User: The antitoxin HigA-2 has a lone tyrosine, set in a helix, and my antibody Fv is modeled against the surface around it.

The target sequence is: MSDILKAVHKTAKGLQKSGAINKTTMRKFDALCLTTIHEFTPEQVRTLRQKNNLSQPVFARYFNVSDKLVKKWEQGESKPRGAALKMLSLAEKKGLEVIA

The starting Fv is: VH: EVQLQESGPSLVKPSQTLSLTCSVTGDSKRLVAWSWIRKFPGNKLEYMGYILRNGFTGYHPSLKSRISITRDTSKNQYYLQLNSVTTEDTATYYCASGIGSVWGAGTTVTVSS VL: DIVLTQSPATLSVTPGDSVSLSCRASQSIDSNLHWYQQKSHESPRLLIKYASTLVSGIPSRFSGSGSGTDFTLSINSVETEDFGMYFCQQDETDIGTFGGGTKLEIK

Modelled complex:
Amino acid sequence: MSDILKAVHKTAKGLQKSGAINKTTMRKFDALCLTTIHEFTPEQVRTLRQKNNLSQPVFARYFNVSDKLVKKWEQGESKPRGAALKMLSLAEKKGLEVIA
Amino acid sequence: EVQLQESGPSLVKPSQTLSLTCSVTGDSKRLVAWSWIRKFPGNKLEYMGYILRNGFTGYHPSLKSRISITRDTSKNQYYLQLNSVTTEDTATYYCASGIGSVWGAGTTVTVSS
Amino acid sequence: DIVLTQSPATLSVTPGDSVSLSCRASQSIDSNLHWYQQKSHESPRLLIKYASTLVSGIPSRFSGSGSGTDFTLSINSVETEDFGMYFCQQDETDIGTFGGGTKLEIK
């Protein structure tokens, strides 16, 4: 976890203790900050989607990206980066229902 | 281990609203998408639309003006509303999960005066 | 709109025969095609997902192949419980479409 994410996570804990955010919000924040990020190959994206029995358009809606981008990821014409990569890592480790 | 069950009226008059409920029982925490599919007399299947766990919906273009799919997460129930029905809406209605990995038993709805 | 054309409409066979059911798409859907079986008075059952992946619990006599526009469901040595309707479905688009079905019946 990056130094920035560690600092943000510490701040969120303080807000929870003060009652400014609830436990559900804190759990989502914890999952985001603590989930290990790794690169996704085209095969790993396809496996995650198919394991959840989703179409490419529906899968894209969960990651707030276009279905064309999901198709590019699965064909190797582009790779997941930034927020999308973090969300894919979270879904793989904790289940797709966590990002809903 | 997950079961889906449709419920609602078996007879609806033309111009009324068809309302169906899909009740989900068993370990459903991993389910992320729910669909309504109907089968017409003559064995023709139509994918009507879906709702996602995060609330997004998608609808068949020919139904967009009169269909609504909603949910009540506290009851673990998913709903279909189809407004202004005609006899052409007579069909067996199914709820299903994902790409149809689990299907409900189906409920037959006749639209007739 | 992606149209799926299933052929033949009806296939009459004797138990023990091996058969192939065709599904053709009006445009490429890559491998985004699924096969369902529906017996009389039952709900559809998913057999094959993503063109060729056999669903857990489905007998190995069922297999799927194809990509792009031409897809095949094969049943090696049909058993009496296999008679019924077979549908293909694409989900390349947001709202998927079904084929018209093939009725597998006893000769």

How does it sit?

Expert: All structures and binding effects here are computed, with no experimental test behind them. Numbering is sequential along each chain; binder residues carry VH or VL, and the rest are the target's.

That tyrosine, Tyr62, meets the first two VH loops. The third lies along Asn53 and Leu54, while charged binder residues pair with Arg61, Lys71 and Glu97.

User: Would VH G58A make it bind any differently?

Expert: Yes, more strongly, by prediction, so it carries forward. Neither glycine nor alanine steadily touches the target, leaving the gain unexplained by contacts. Alanine may stiffen this part of CDR-H2.

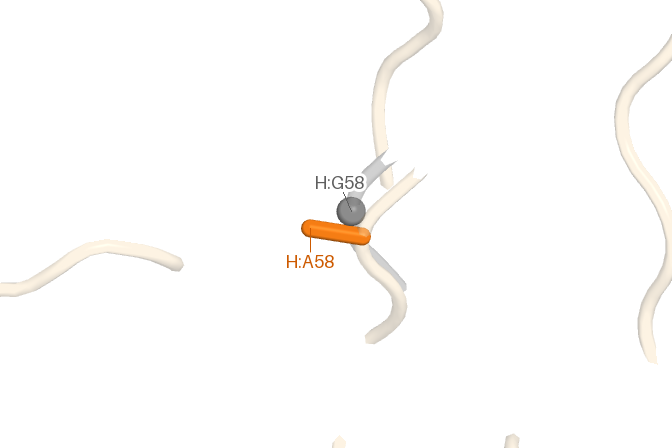
VH G58A, with no target residue near enough to draw; close-ups show old side chains gray, new ones orange and target residues blue. These views use one predicted model apiece and draw its polar contacts as dashes; the text goes by what most predictions agree on, which may be fewer bonds.

User: Would swapping the best design so far for its VH A33Q/G98D variant improve it?

Expert: Yes, a predicted improvement, and both mutations stay. VH Ala33 only grazes Leu54, whereas the longer glutamine packs against Val58. VH Asp98 brushes Asn52 and Asn53, little more than glycine does. The new packing may help, but neither mutation is tried alone.

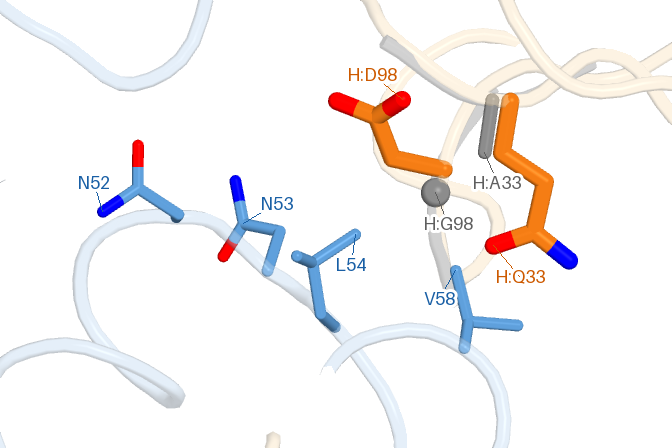
VH A33Q/G98D beside Asn52, Asn53, Leu54 and Val58.

User: If I introduce VH V32E/F56M with VL D94K, does binding go down?

Expert: Yes, predicted binding drops. VH Glu32 keeps valine's contacts but brings negative charge near Glu97, and VL Lys94 forfeits aspartate's salt bridge to Arg61. VH Met56 still rests on Arg61, and VH Thr57's backbone gains a hydrogen bond there, but VH Gln33 leaves Val58. The charge changes are plausible culprits.

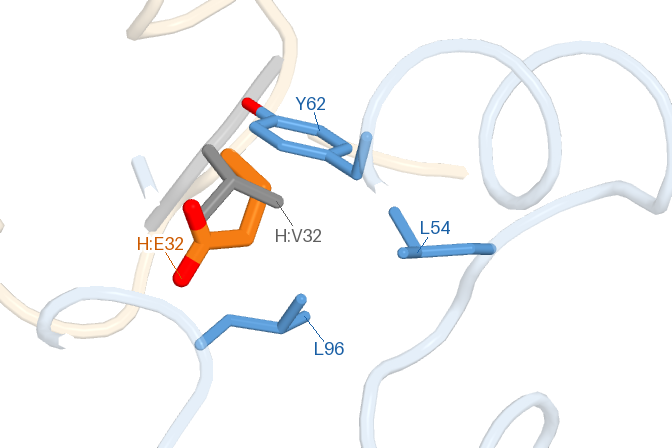
VH V32E with Leu54, Tyr62 and Leu96.

User: Would VH R53I/N54Y/S101T change binding?

Expert: Yes, it is predicted to strengthen, making this the best design so far. VH Ile53 keeps arginine's backbone hydrogen bond to Tyr62 and extends its packing to Glu97. VH Tyr54 still lies against Tyr62 and adds a hydrogen bond to Arg61's backbone. VH Thr101 packs on Asn53, which serine only skims. VH Asp98 also settles against Asn53, and VH Val32 against Glu97. The snugger fit probably helps, though the credit can't be divided.

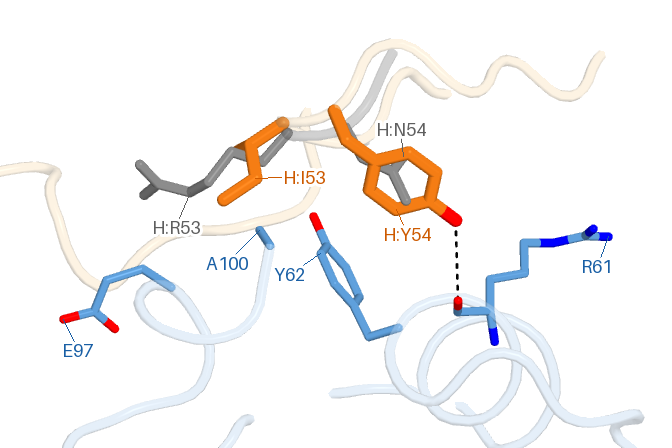
VH R53I/N54Y around Arg61, Tyr62, Glu97 and Ala100.

User: Would moving to VH R30H with VL Y50K/D91E be an improvement?

Expert: No, a large predicted setback. VH His30, shorter and mostly neutral, loses arginine's salt bridge to Glu97. VL Lys50 still packs on Gln50, but gives up tyrosine's hydrogen bond to the Leu54 backbone and puts positive charge near Arg49. VL Glu91 contacts Ser55 as aspartate does.

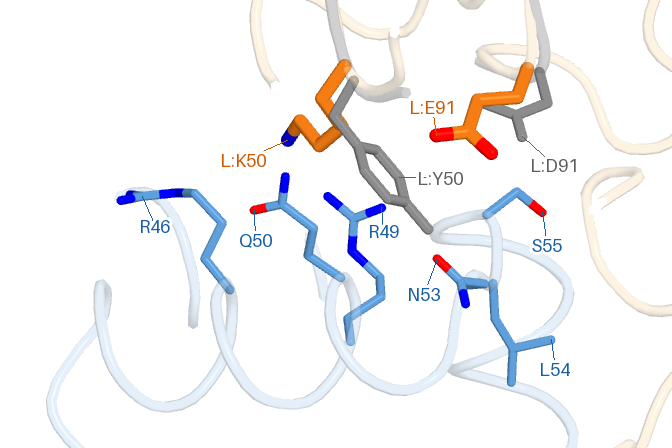
VL Y50K/D91E near Arg49, Gln50, Leu54 and Ser55.

User: Does binding go down with VH I99P?

Expert: Yes, it falls in the model. VH Ile99 packs on Asn53 and Leu54 and forms a backbone-to-backbone hydrogen bond with Asn53. Proline, which has no amide hydrogen and restricts the backbone, keeps only the Asn53 packing. VH Val32 also loses Leu54.

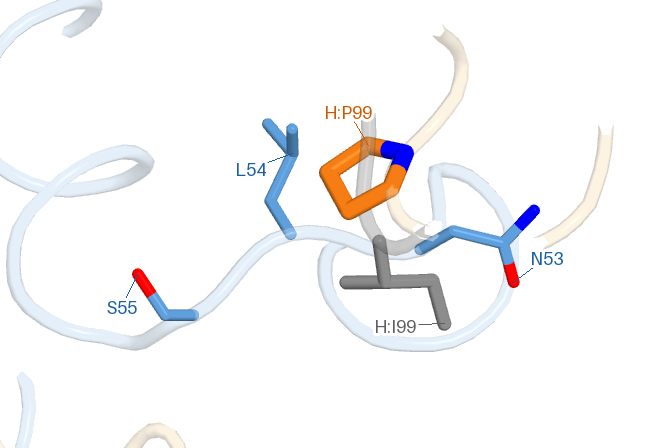
VH I99P beside Asn53, Leu54 and Ser55.

User: Would VH I99D bind any differently from the best design so far?

Expert: Yes, more weakly, the prediction says. Aspartate merely grazes Asn53 and Ser55, the backbone bond goes, and VH Asp98 stops packing on Asn53. Since aspartate has an amide hydrogen, hydrophobic packing may be what holds the backbone in place.

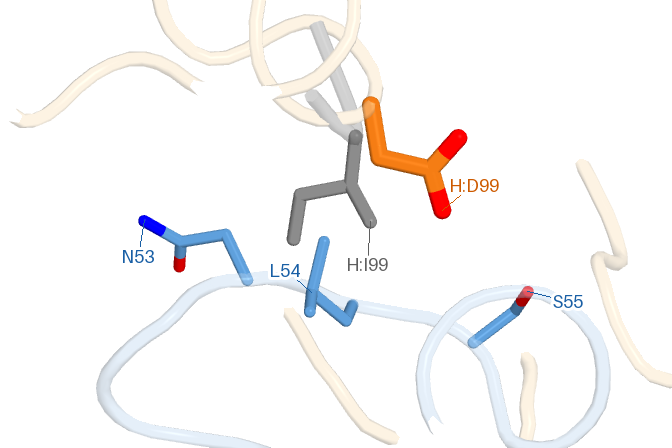
VH I99D beside Asn53, Leu54 and Ser55.

User: Would VH I99Y with VL N32S/Y50L be a step up?

Expert: No, it is predicted to be far worse, with no reliable docking to read contacts from. VL Asn32 only brushes Arg49 and Gln56, so the likelier problems are a bulky ring replacing VH Ile99 and a leucine side chain unable to hydrogen bond like VL Tyr50.

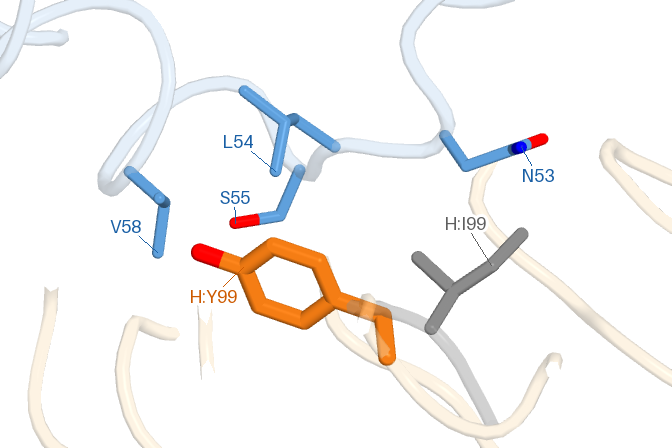
VH I99Y overlaid on the earlier pose, with Asn53, Leu54, Ser55 and Val58.

User: If I introduce VH Y50P with VL Y50A/T93L, does binding drop?

Expert: Yes, sharply in the prediction, and the placement is uncertain. VL Thr93 hardly touches Pro57, but both tyrosines make real contacts: VH Tyr50 packs on Val58 and hydrogen bonds to Arg61, while VL Tyr50 engages Gln50 and Leu54. Proline and alanine probably cannot stand in for them.

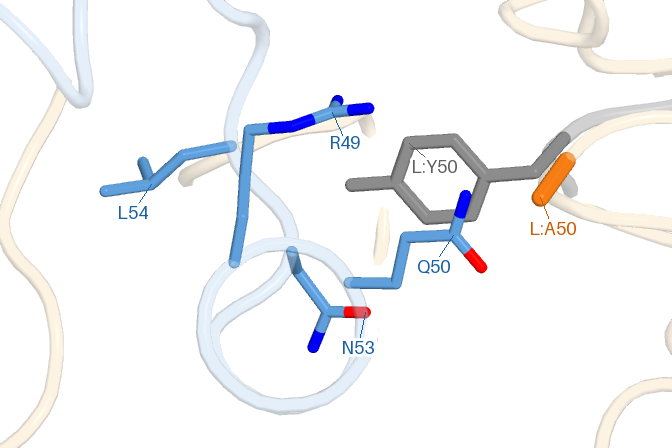
VL Y50A overlaid on the earlier pose, with Arg49, Gln50, Asn53 and Leu54.

User: Would VH L52F alone make a difference?

Expert: Yes, predicted binding is much weaker. Phenylalanine packs against Val58, Arg61 and Tyr62 just as leucine does, but VH Val32 and VH Ile53 lose their backbone hydrogen bonds to Tyr62, and VH Val32 leaves Glu97. The larger ring seems to wedge the loops out of position, and new packing by VH Arg30 on Glu97 and VH Tyr54 on Ala100 doesn't compensate.

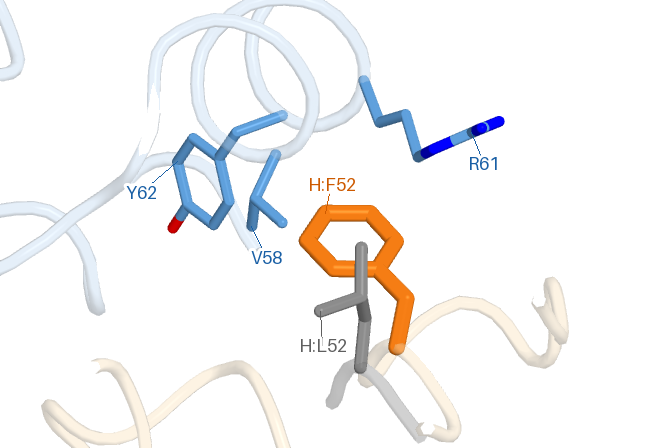
VH L52F against Val58, Arg61 and Tyr62.

User: Would switching to VH V32I with VL K49L/D91S improve things?

Expert: No, the model gives a major setback. VH Ile32 keeps valine's packing, yet both it and VH Ile53 lose their backbone bonds to Tyr62, suggesting crowding. VL Leu49 cannot make lysine's hydrogen bond to Asn53, and VL Ser91 only skims Ser55, where aspartate packs. Any of these could contribute.

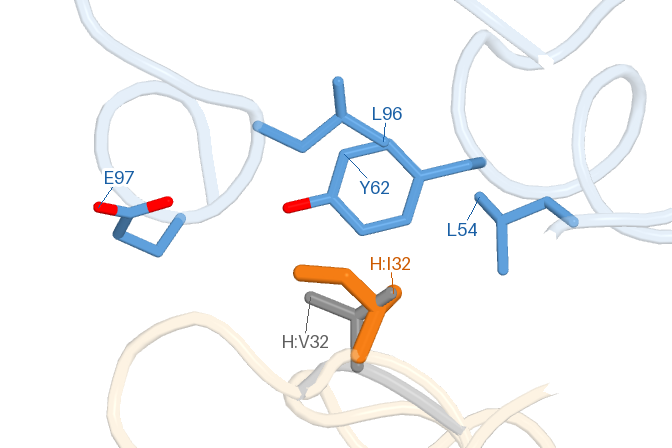
VH V32I with Leu54, Tyr62, Leu96 and Glu97.

User: Does binding go down with VH I99W and VL Y50L?

Expert: Yes, predicted binding drops steeply, and no trustworthy pose emerges. Tryptophan may be too large for isoleucine's spot by Asn53 and Leu54, but the VL tyrosine's hydroxyl is gone too, so the cause stays open.

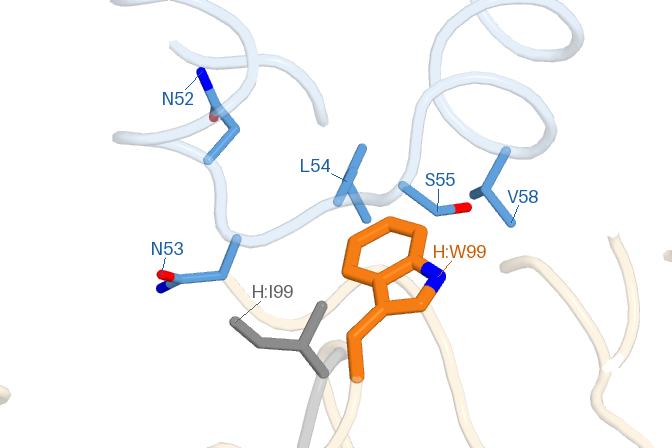
VH I99W overlaid on the earlier pose, with Asn53, Leu54 and neighboring residues.

User: Would VH I99L with VL Y50K bind any differently?

Expert: Yes, far more weakly, as modeled. VH Leu99 keeps the backbone bond and packing at Asn53 but misses Leu54. VL Lys50 also loses the bond to Leu54 and sits near Arg46 and Arg49. Its new salt bridge to Glu74, and another from VL Asp30 to Lys71, apparently cannot offset the repulsion and lost contacts.

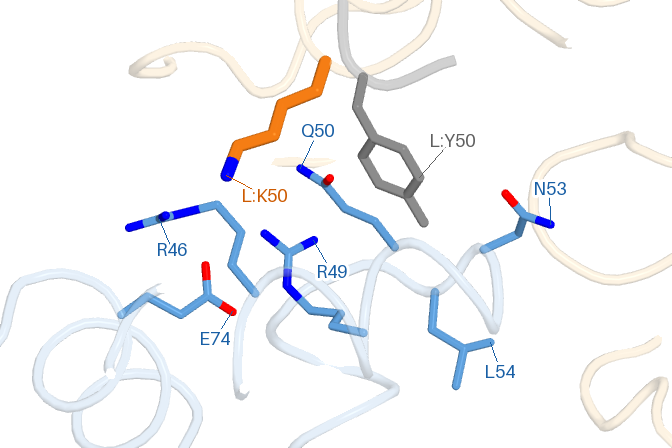
VL Y50K among Arg46, Arg49, Gln50, Leu54 and Glu74.

User: Would VH L52K/I53N improve on the best design so far?

Expert: No, it is a severe predicted setback, with no dependable pose. Both original residues lay hydrophobic side chains against Tyr62. Polar replacements probably suit that surface poorly, and lysine would bring positive charge toward Arg61.

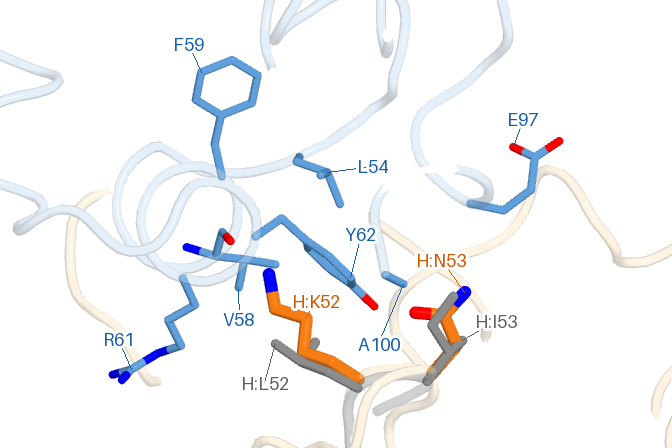
VH L52K/I53N overlaid on the earlier pose, with Val58, Arg61, Tyr62 and Glu97.

User: If I introduce VH I53L, does binding go down?

Expert: No, predicted binding holds about steady. Leucine keeps the backbone bond to Tyr62 and the packing on Tyr62, Glu97 and Ala100, so branching seems to matter little here. With no clear gain, isoleucine stays.

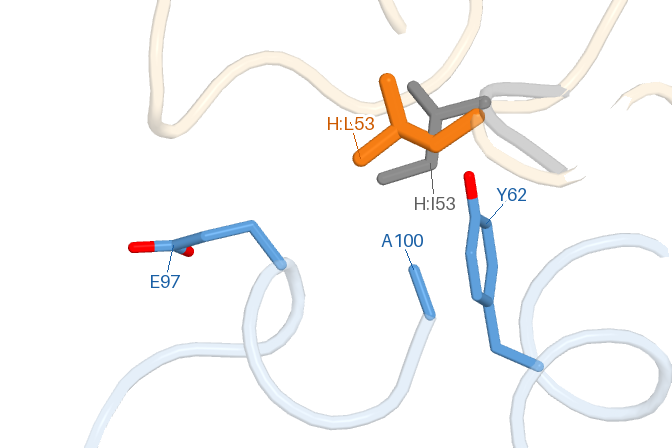
VH I53L beside Tyr62, Glu97 and Ala100.

User: Would VH R30T/Q33L with VL D94G change binding?

Expert: Yes, it is predicted to be much weaker. VH Thr30 and VL Gly94 give up the salt bridges to Glu97 and Arg61, the likeliest cause, while VH Leu33 still packs on Val58. VH Ile99 also loses its Asn53 backbone bond and Leu54 packing. New hydrogen bonds, from VL Asn32 to Arg49 and from VL Glu92's backbone to Lys71, don't rescue it.

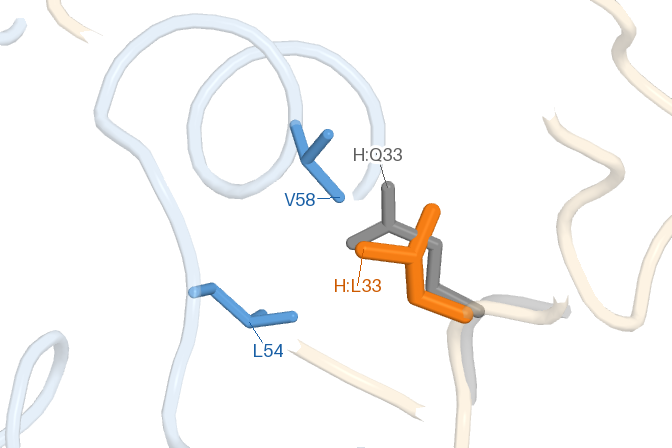
VH Q33L with Leu54 and Val58.

User: Which candidate comes out best overall?

Expert: The one carrying VH A33Q/R53I/N54Y/G58A/G98D/S101T, with VL unchanged. It is predicted to bind far better than the start, and its modeled interface is confident.

Its sequence is: VH: EVQLQESGPSLVKPSQTLSLTCSVTGDSKRLVQWSWIRKFPGNKLEYMGYILIYGFTAYHPSLKSRISITRDTSKNQYYLQLNSVTTEDTATYYCASDIGTVWGAGTTVTVSS VL: DIVLTQSPATLSVTPGDSVSLSCRASQSIDSNLHWYQQKSHESPRLLIKYASTLVSGIPSRFSGSGSGTDFTLSINSVETEDFGMYFCQQDETDIGTFGGGTKLEIK

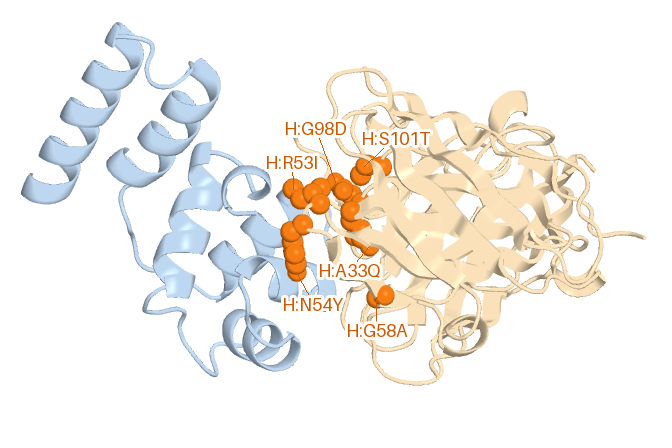
The final complex, with the target pale blue, the binder pale orange and the changed side chains as orange spheres.

User: So what does this target want from a binder?

Expert: The predictions favor a close hydrophobic fit around Tyr62: valine at VH 32, leucine at VH 52, and isoleucine or leucine at VH 53, preserving the backbone hydrogen bonds. Tyrosines at VH 50 and VH 54 add bonds to Arg61, and VH Gln33 reaches Val58.

At Asn53 and Leu54, they favor VH Ile99, supported by VL Lys49 and VL Tyr50. Every candidate replacing that tyrosine fares far worse, though each carries other mutations. Around the edge, they favor opposite charges: VH Arg30 for Glu97, VL Asp94 for Arg61 and VL Glu92 for Lys71.

They disfavor phenylalanine at VH 52 and proline or aspartate at VH 99. Less certainly, since these come only in combinations, they argue against aromatics at VH 99, polar replacements at VH 52 and 53, positive charge near Arg49 or Arg61, and negative charge near Glu97.